The nanobody described here covers a largely helical surface of a stress-response A/B barrel domain-containing protein from Gammaproteobacteria. The surface consists mainly of small and branched hydrophobic side chains, with histidines and lysines among them. All structures and effects on binding given below come from computational prediction, not from laboratory measurement.

The target sequence is: MLGKNNLIAHQVFFTFKDGINWDSEKAILAEKVTLNHINEISEIKGWFCGRSTVDRKQSVDFSLIGYFESYEDLNIYINHADHVKGAVLWKEISTWTVSDIIIDKNKLINFAQLIGK

The starting nanobody is: QVQLQESGGGLVQPGGSLRLSCAASGYTSGDQLTNWVRQAPGEGREWVSGIQRSDGTTAYADSVKGRFTIARDNVKNTLYLLMDSLKSDDTAVYYCARFTIVDDWSGFSLYWGQGTQVTVSS

Folding the sequences together gives this model.
């Protein structure tokens, strides 16, 4: 399946439905629940998410990147109760697209060097 | 397509109990029946409870904690929701929920069945 030096980078890009913005209570709650997934779902080995800093026709409103050691772990995350709790909120207020890619763990060393690790 | 069949709803008095069931047909769908959601009249869908397929760990929305119990029968590929101490606020259509089983993992979408009506009459 995956080599021991590889991760899956699971990427999700959310676009709000009409009438939804960051003043919406459901959007703030969806963000809060999603930020907390790293604390509830042990299969997540790395987690980055946040609001888009750009407002262009092609941009999205929120995105996340999760890192997983296997497709089995990704599947556990996808069906995890905490993830579904968040997904129900996002489905009410948004649409999303997904891109999963395979990355080499050794390429994360460049990121650690950037931040002084 | 995978078909989800919720059942066990009905009309009950406050304080009453119901057991909901969900079965799925199709490839691998039974292994991914792990969550209940509900939709009250005029409201969006609310996550109610989930059970982790791998280790059986359960989770509940604060509004139902202590009153509802989620369970899964792996032999029958059936998900259950035992509802006790029902309140009028529990009136809703209840759905079992899953992500799609697709050959491409990029297509995960949250699906649910037709639902089963629970009505708690005052």
């Amino acid at each position: 399946m995956l080599g021991k030096n590889n991760l899956i980078a699971h990427q999700v890009f959310f676009t709000f439905k009409d009438g939804i913005n960051w003043d919406s209570e459901k959007a703030i709650l969806a963000e809060k629940v999603t930020l907390n997934h790293i604390n509830e779902i042990s299969e997540i080995k790395g987690w980055f998410c946040g609001r888009s800093t750009v407002d262009r026709k092609q941009s999205v409103d929120f995105s996340l990147i999760g890192y997983f050691e296997s497709y089995e772990d990704l599947n556990i995350y996808i069906n995890h109760a905490d993830h579904v709790k968040g997904a129900v909120l996002w489905k009410e207020i948004s649409t999303w697209t997904v891109s999963d890619i395979i990355i080499d763990k050794n390429k994360l060393i460049n990121f650690a060097q950037l931040i002084g690790k | 397509q995978v078909q989800l069949q919720e059942s066990g709803g009905g009309l009950v008095q406050p304080g009453g109990s119901l057991r909901l069931s969900c079965a799925a047909s199709g490839y691998t769908s039974g292994d991914q029946l792990t969550n209940w959601v509900r939709q009250a009249p005029g409201e969006g869908r609310e996550w109610v409870s989930g059970i982790q397929r791998s280790d059986g760990t359960t989770a509940y929305a604060d509004s139902v904690k202590g009153r509802f119990t989620i369970a899964r029968d792996n032999v029958k590929n059936t998900l259950y929701l035992l509802m006790d101490s029902l309140k009028s606020d529990d009136t809703a259509v209840y759905y079992c929920a899953r992500f799609t089983i697709v050959d491409d993992w990029s297509g995960f979408s949250l699906y649910w069945g037709q639902g089963t009506q629970v009505t708690v009459s005052s």

Residues are numbered sequentially along each chain, not by an antibody scheme. At the start, the binder's Asn35, Trp47, Phe99, Leu110 and Trp112 gather around the target helix running from Ala81 through Lys91, while its Gln52 meets target His80 in the preceding loop. Each variant is made from, and compared with, the best design so far, called the working design.

## Leu110Tyr

Leu110Tyr yields a binder predicted to grip the target less firmly than the starting design. This CDR3 leucine rests against target Ala87, Val88 and Lys91. The tyrosine variant cannot be placed reliably, perhaps because its ring is too large for that patch.

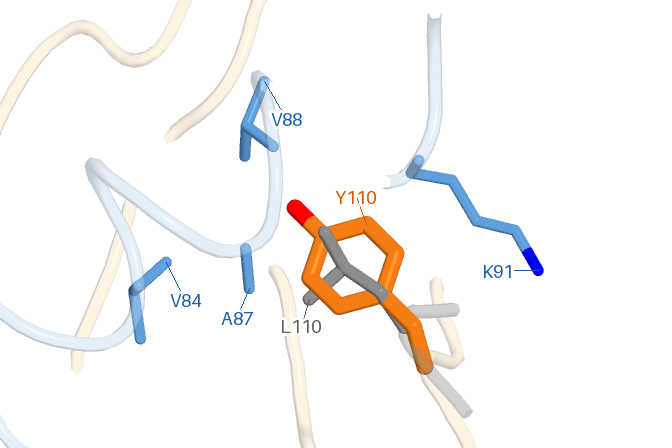
Leu110Tyr is shown with the old side chain in gray, the new one in orange, and target Val84, Ala87, Val88 and Lys91 in blue. In every panel, a dashed line is a polar contact in that particular model; the text follows the consensus of the predictions, so the two can differ.

## Phe99Trp

As for Phe99Trp, the binder is predicted to end up binding worse. Phe99, in CDR3, lies against target Ile78, His83, Val84 and Ala87. Tryptophan leaves the binding mode uncertain, which suggests that this mostly nonpolar site has little room for a second ring.

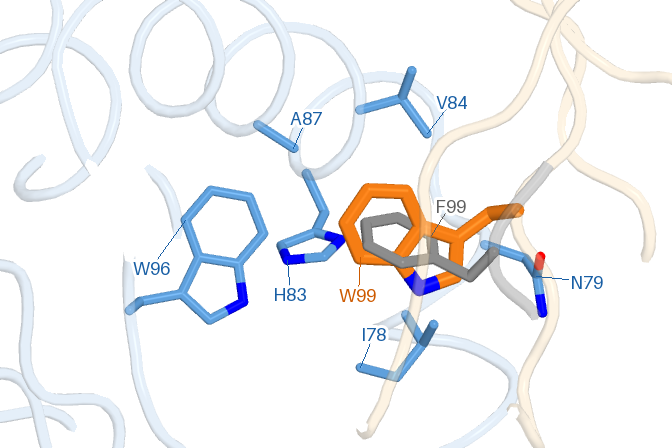
Phe99Trp is shown among target Ile78, His83, Val84, Ala87 and Trp96.

## Gln52His

The Gln52His variant, set against the working design, is modelled as a roughly equivalent binder. In CDR2, histidine keeps glutamine's contact with target His80 and adds a hydrogen bond to it, while binder Phe99 gains contact with target Trp96. These additions bring no clear advantage, and the starting design stays in use.

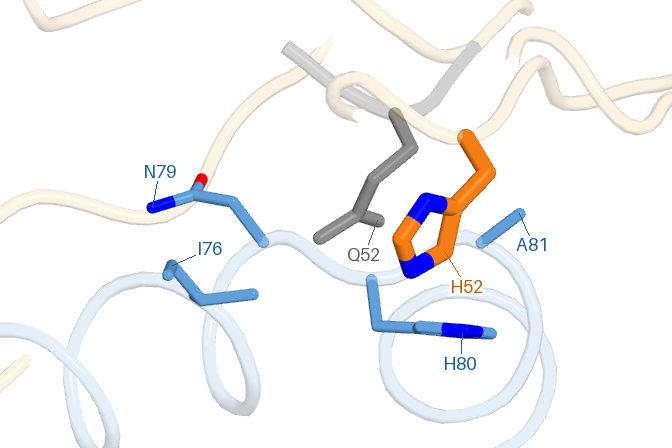
Gln52His appears beside target Ile76, Asn79, His80 and Ala81.

## Trp105Phe

The Trp105Phe complex is predicted to hold together about as tightly as that of the working design. Neither ring makes lasting contact with the target from this CDR3 position, which probably explains the indifference. Tryptophan is retained.

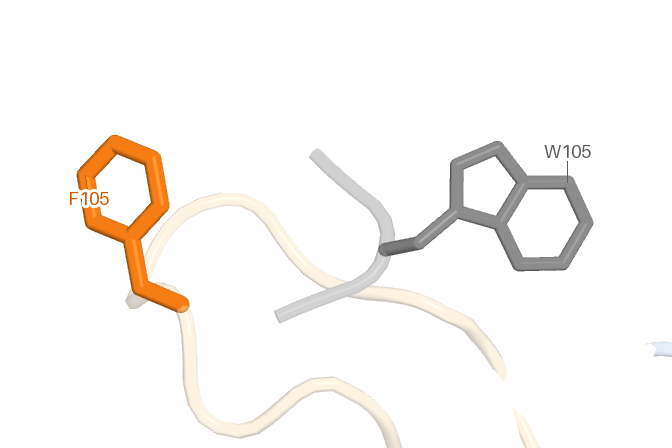
Trp105Phe is shown with the old binder laid onto the new pose and no target residue near enough to draw.

## Gln52Asn

Predicted binding after Gln52Asn is far stronger. Glutamine only leans on target His80, whereas asparagine, one methylene shorter, keeps that contact and hydrogen bonds to both His80 and the backbone of target Ala81. Since histidine also bonds to His80 without benefit, the likely advantage is a compact amide positioned to engage the backbone as well. This variant becomes the working design.

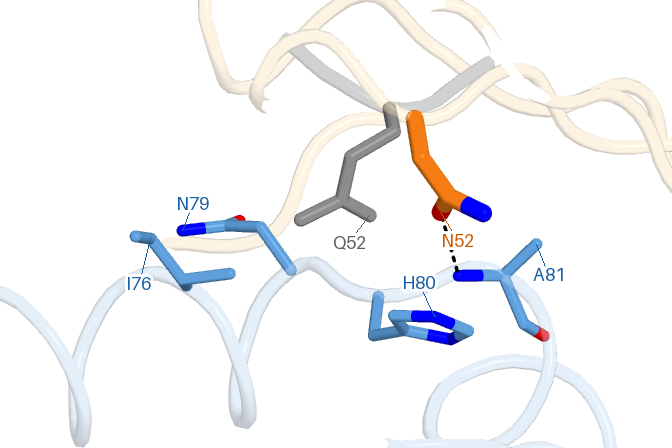
Gln52Asn appears beside target Ile76, Asn79, His80 and Ala81.

## Leu110Val

Leu110Val is expected to weaken binding. Leucine reaches target Val88 and Lys91, but the shorter valine makes no consistent contact. New contacts from binder Ile101 to target Asn75 and from binder Phe108 to target Trp96 do not compensate. Leucine is kept, apparently fitting a gap that valine underfills and tyrosine crowds.

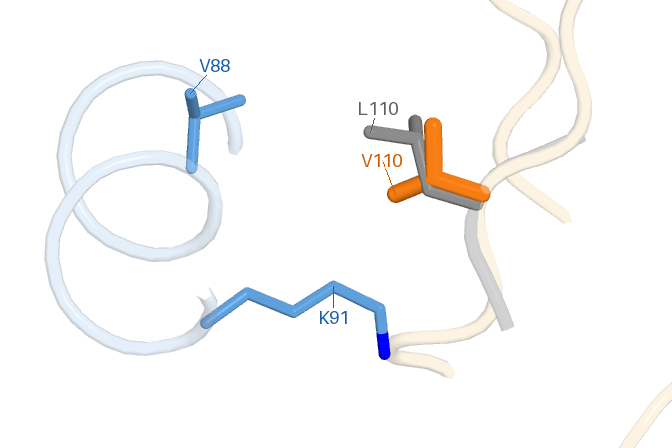
Leu110Val is shown next to target Val88 and Lys91.

## Asn35Tyr+Phe99Ile

Asn35Tyr+Phe99Ile yields a binder modelled to grip the target far less firmly than the working design. Beforehand, Asn35 in CDR1 touches target Val84 and Phe99 touches target Ala87; afterwards, no dependable arrangement emerges. Added bulk at position 35 or the lost ring at position 99 could be responsible, and the pair does not separate them.

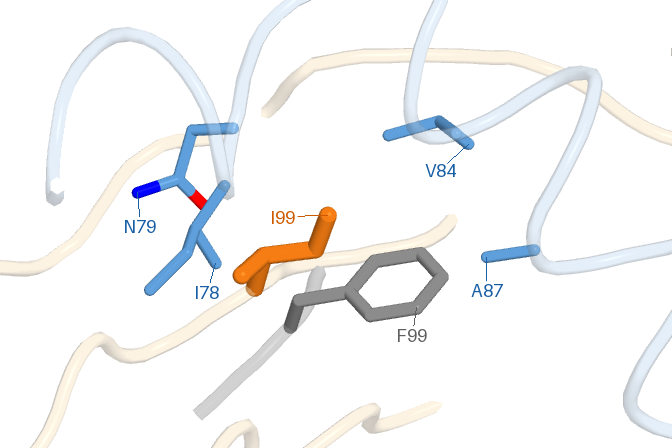
Phe99Ile is shown near target Ile78, Asn79, Val84 and Ala87, with the variant laid onto the earlier pose.

## Gly50Leu

With Gly50Leu, the binder ends up binding far worse in the prediction. Gly50 in CDR2 just grazes target Ala81, and the leucine variant has no well-defined placement. The absence of a side chain probably lets the target helix approach closely, so glycine stays.

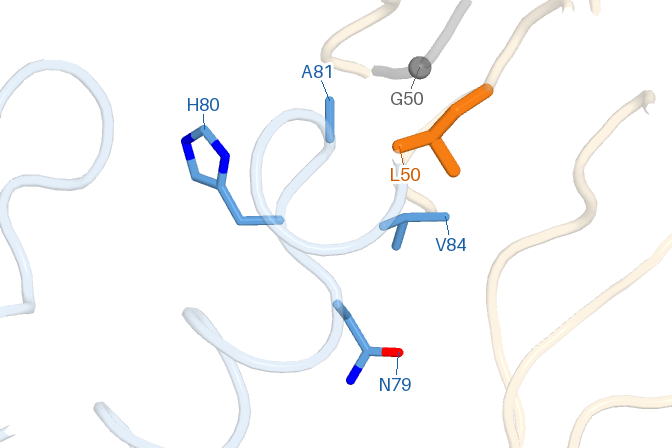
Gly50Leu is shown with target Asn79, His80, Ala81 and Val84.

## Asn35Met

Set against the working design, the Asn35Met variant is predicted to be a much weaker binder. Asparagine sits against target Val84, and with methionine the complex becomes uncertain. Although a hydrophobic side chain might seem a natural partner for valine, the position appears to need something shorter or more polar.

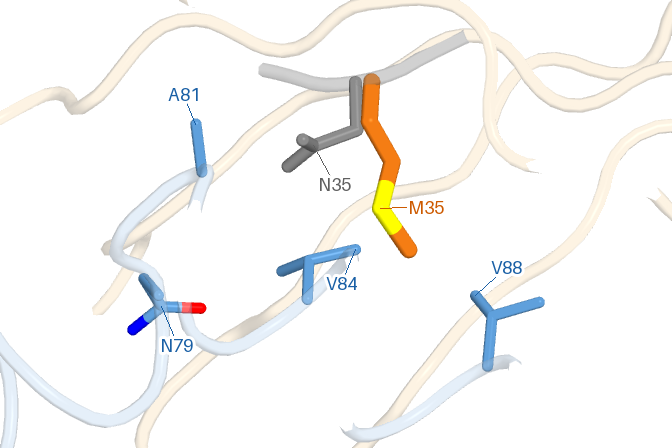
Asn35Met is shown near target Asn79, Ala81, Val84 and Val88, with the variant laid onto the earlier pose.

## Ser54Lys

The complex with the Ser54Lys variant is computed to be about as tight as before. Serine and lysine both touch target Ile76 from CDR2, and the added charge forms no salt bridge. A backbone hydrogen bond appears between binder Arg45 and target Glu92 without evident benefit, and the substitution is not kept.

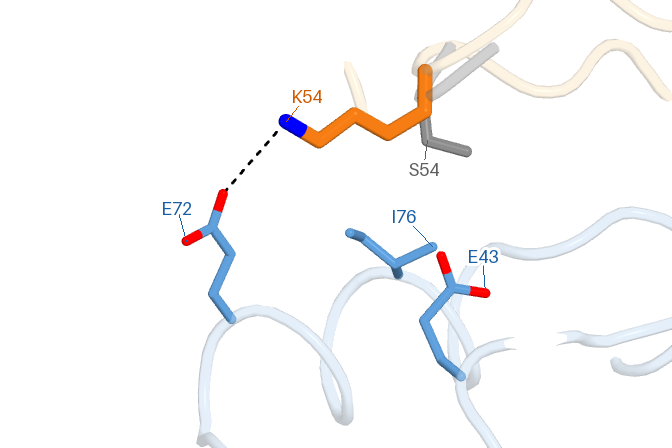
Ser54Lys appears with target Glu43, Glu72 and Ile76.

## Asn52Thr+Trp105Tyr

Modelled binding after Asn52Thr+Trp105Tyr is far weaker, and the variant cannot be positioned with confidence. In the working design, Asn52 hydrogen bonds to target His80 and Ala81, whereas Trp105 has no stable partner. Loss of the amide is therefore the more plausible cause, although neither substitution is tested alone.

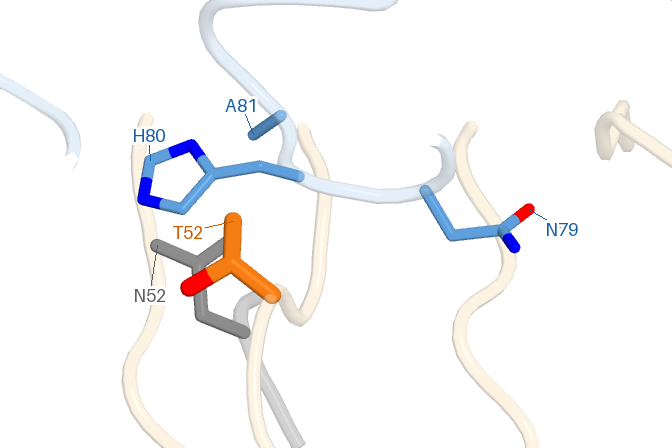
Asn52Thr is shown beside target Asn79, His80 and Ala81.

## Ile51Leu+Ile101Ser

Ile51Leu+Ile101Ser is expected to improve binding. Position 51 in CDR2 only brushes target Ala81 before and after, while position 101 in CDR3 trades a marginal contact with target Ile78 for one with Asn75. Elsewhere, backbone hydrogen bonds form from binder Phe99 to target Asn79 and from binder Phe108 to target Trp96. CDR3 may thus settle more favorably, though neither substitution can be credited separately. Both enter the working design.

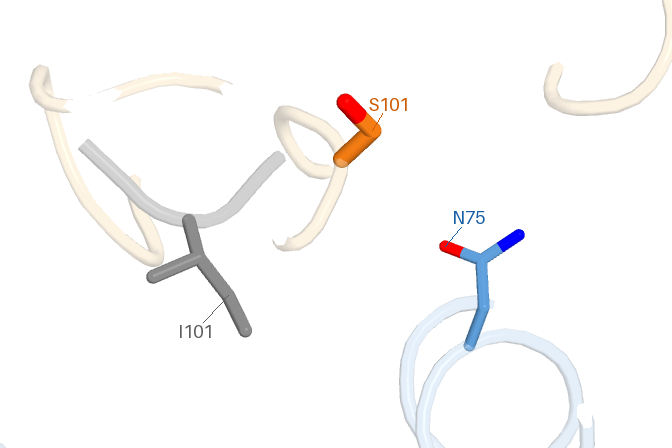
Ile101Ser is shown near target Asn75, with the old binder laid onto the new pose.

## Val102Leu

Val102Leu yields a binder predicted to grip the target about as firmly as the working design. Valine in CDR3 scarcely reaches target Tyr71 and Leu74, while leucine lies against both and against Asn75. Binder Val37 also meets target Val88, but the bond from binder Phe99 to target Asn79 is lost. The changes may offset each other, and valine remains.

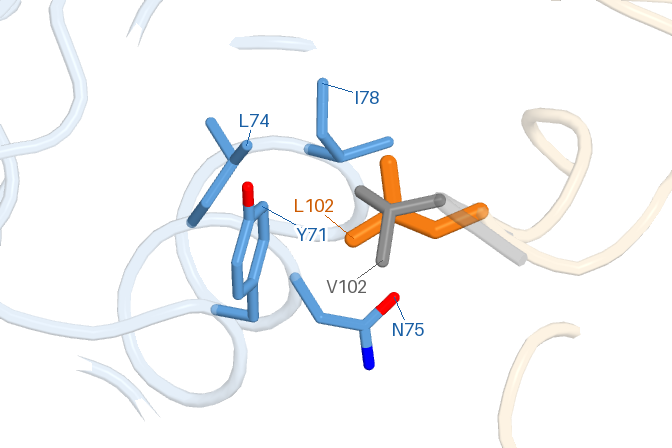
Val102Leu is shown among target Tyr71, Leu74, Asn75 and Ile78.

## Val102Met

As for Val102Met, the binder is modelled as binding about as well as before. Methionine turns valine's glancing contacts with target Tyr71 and Leu74 into fuller ones. As with leucine, extra hydrophobic contact here seems to add little, and it is not carried forward.

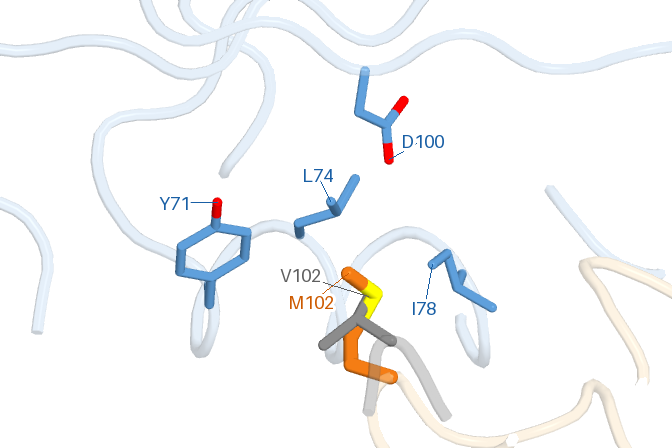
Val102Met is shown with target Tyr71, Leu74, Ile78 and Asp100.

## Asn52Tyr

The Asn52Tyr variant is, by prediction, a far weaker binder than the working design. Tyrosine touches target Ile76 and His80 and hydrogen bonds to target Glu43, but gives up asparagine's bonds to His80 and Ala81. Binder Trp47 and Ser54 lose contact with target Val88 and Ile76, respectively, and binder Phe108 loses its backbone bond to target Trp96. The large ring probably displaces the surrounding interface.

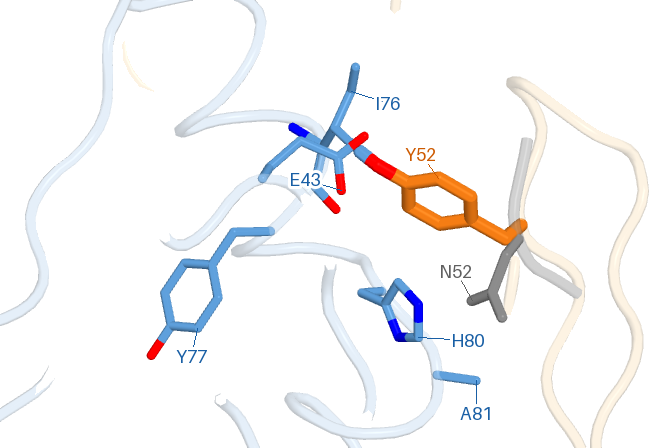
Asn52Tyr appears among target Glu43, Ile76, Tyr77, His80 and Ala81.

## Arg98Lys

The Arg98Lys complex is predicted to be about as tight as that of the working design. Both basic residues only skim target Asn79 from CDR3. The backbone bond from binder Phe108 to target Trp96 disappears at no clear cost, suggesting that it is not decisive alone. Arginine is retained.

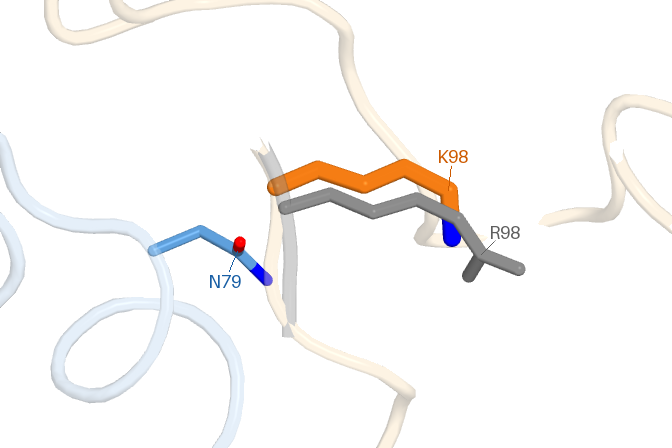
Arg98Lys is shown near target Asn79.

## Asn35Leu

Computed binding after Asn35Leu is far weaker. Asparagine's contact with target Val84 gives way to a complex with no reliable geometry. Because leucine is close to asparagine in size, this result and that of methionine point to a need for the polar amide, although the contacts do not reveal why.

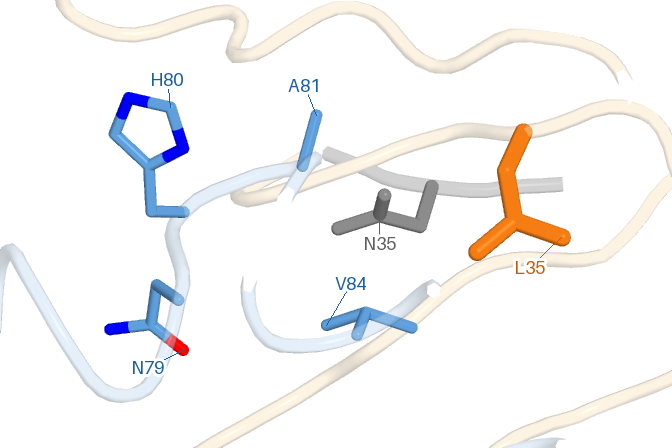
Asn35Leu is shown with target Asn79, His80, Ala81 and Val84.

## Ser109Asp

Ser109Asp is expected to improve binding. Serine at this CDR3 position has no regular partner, whereas aspartate forms a salt bridge with target Lys91, which binder Leu110 and Trp112 also touch. Binder Val102 gains packing and a backbone hydrogen bond with target Asn75, while binder Phe99 loses its bond to target Asn79. Charge pairing is the likeliest source of the gain, and the substitution is kept.

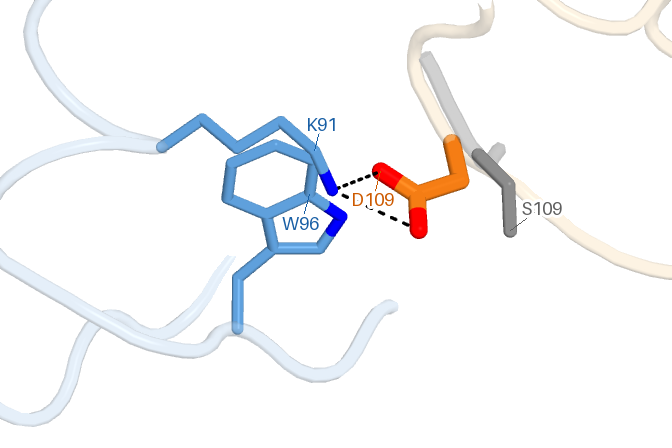
Ser109Asp is shown beside target Lys91 and Trp96.

## The resulting design and its interface

The best design overall carries Ile51Leu+Gln52Asn+Ile101Ser+Ser109Asp. It is predicted to bind far better than the start, with a confidently modelled interface.

Its sequence is: QVQLQESGGGLVQPGGSLRLSCAASGYTSGDQLTNWVRQAPGEGREWVSGLNRSDGTTAYADSVKGRFTIARDNVKNTLYLLMDSLKSDDTAVYYCARFTSVDDWSGFDLYWGQGTQVTVSS

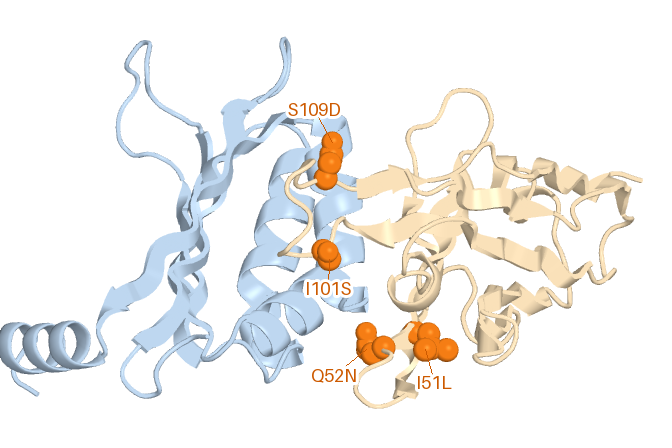
The final complex is shown with the target in pale blue, the binder in pale orange, and side chains that differ from the start as orange spheres.

The predictions favor a binder that covers the target helix with closely fitted hydrophobic side chains. Framework Trp47 lies over target Val84, Lys85 and Val88, binder Leu110 over target Ala87, Val88 and Lys91, and framework Trp112 against that same lysine. Binder Phe99 spans target Ile78, His83, Ala87 and Trp96, and binder Phe108 extends the cover to the target's strand residues His10, Trp96 and Val98.

Around this core, they favor short polar side chains: asparagine at binder position 52 for target His80 and the Ala81 backbone, asparagine at 35 beside target Val84, and aspartate at 109 opposite target Lys91. Binder Leu51 and Ser101 are favored as a pair, while the single substitutions tried at 54, 98, 102 and 105 make little predicted difference. The changes to avoid, according to the predictions, are bulk in place of Gly50, hydrophobic replacements for Asn35, tyrosine at 52, a larger ring at 99, and either shortening Leu110 or exchanging it for tyrosine.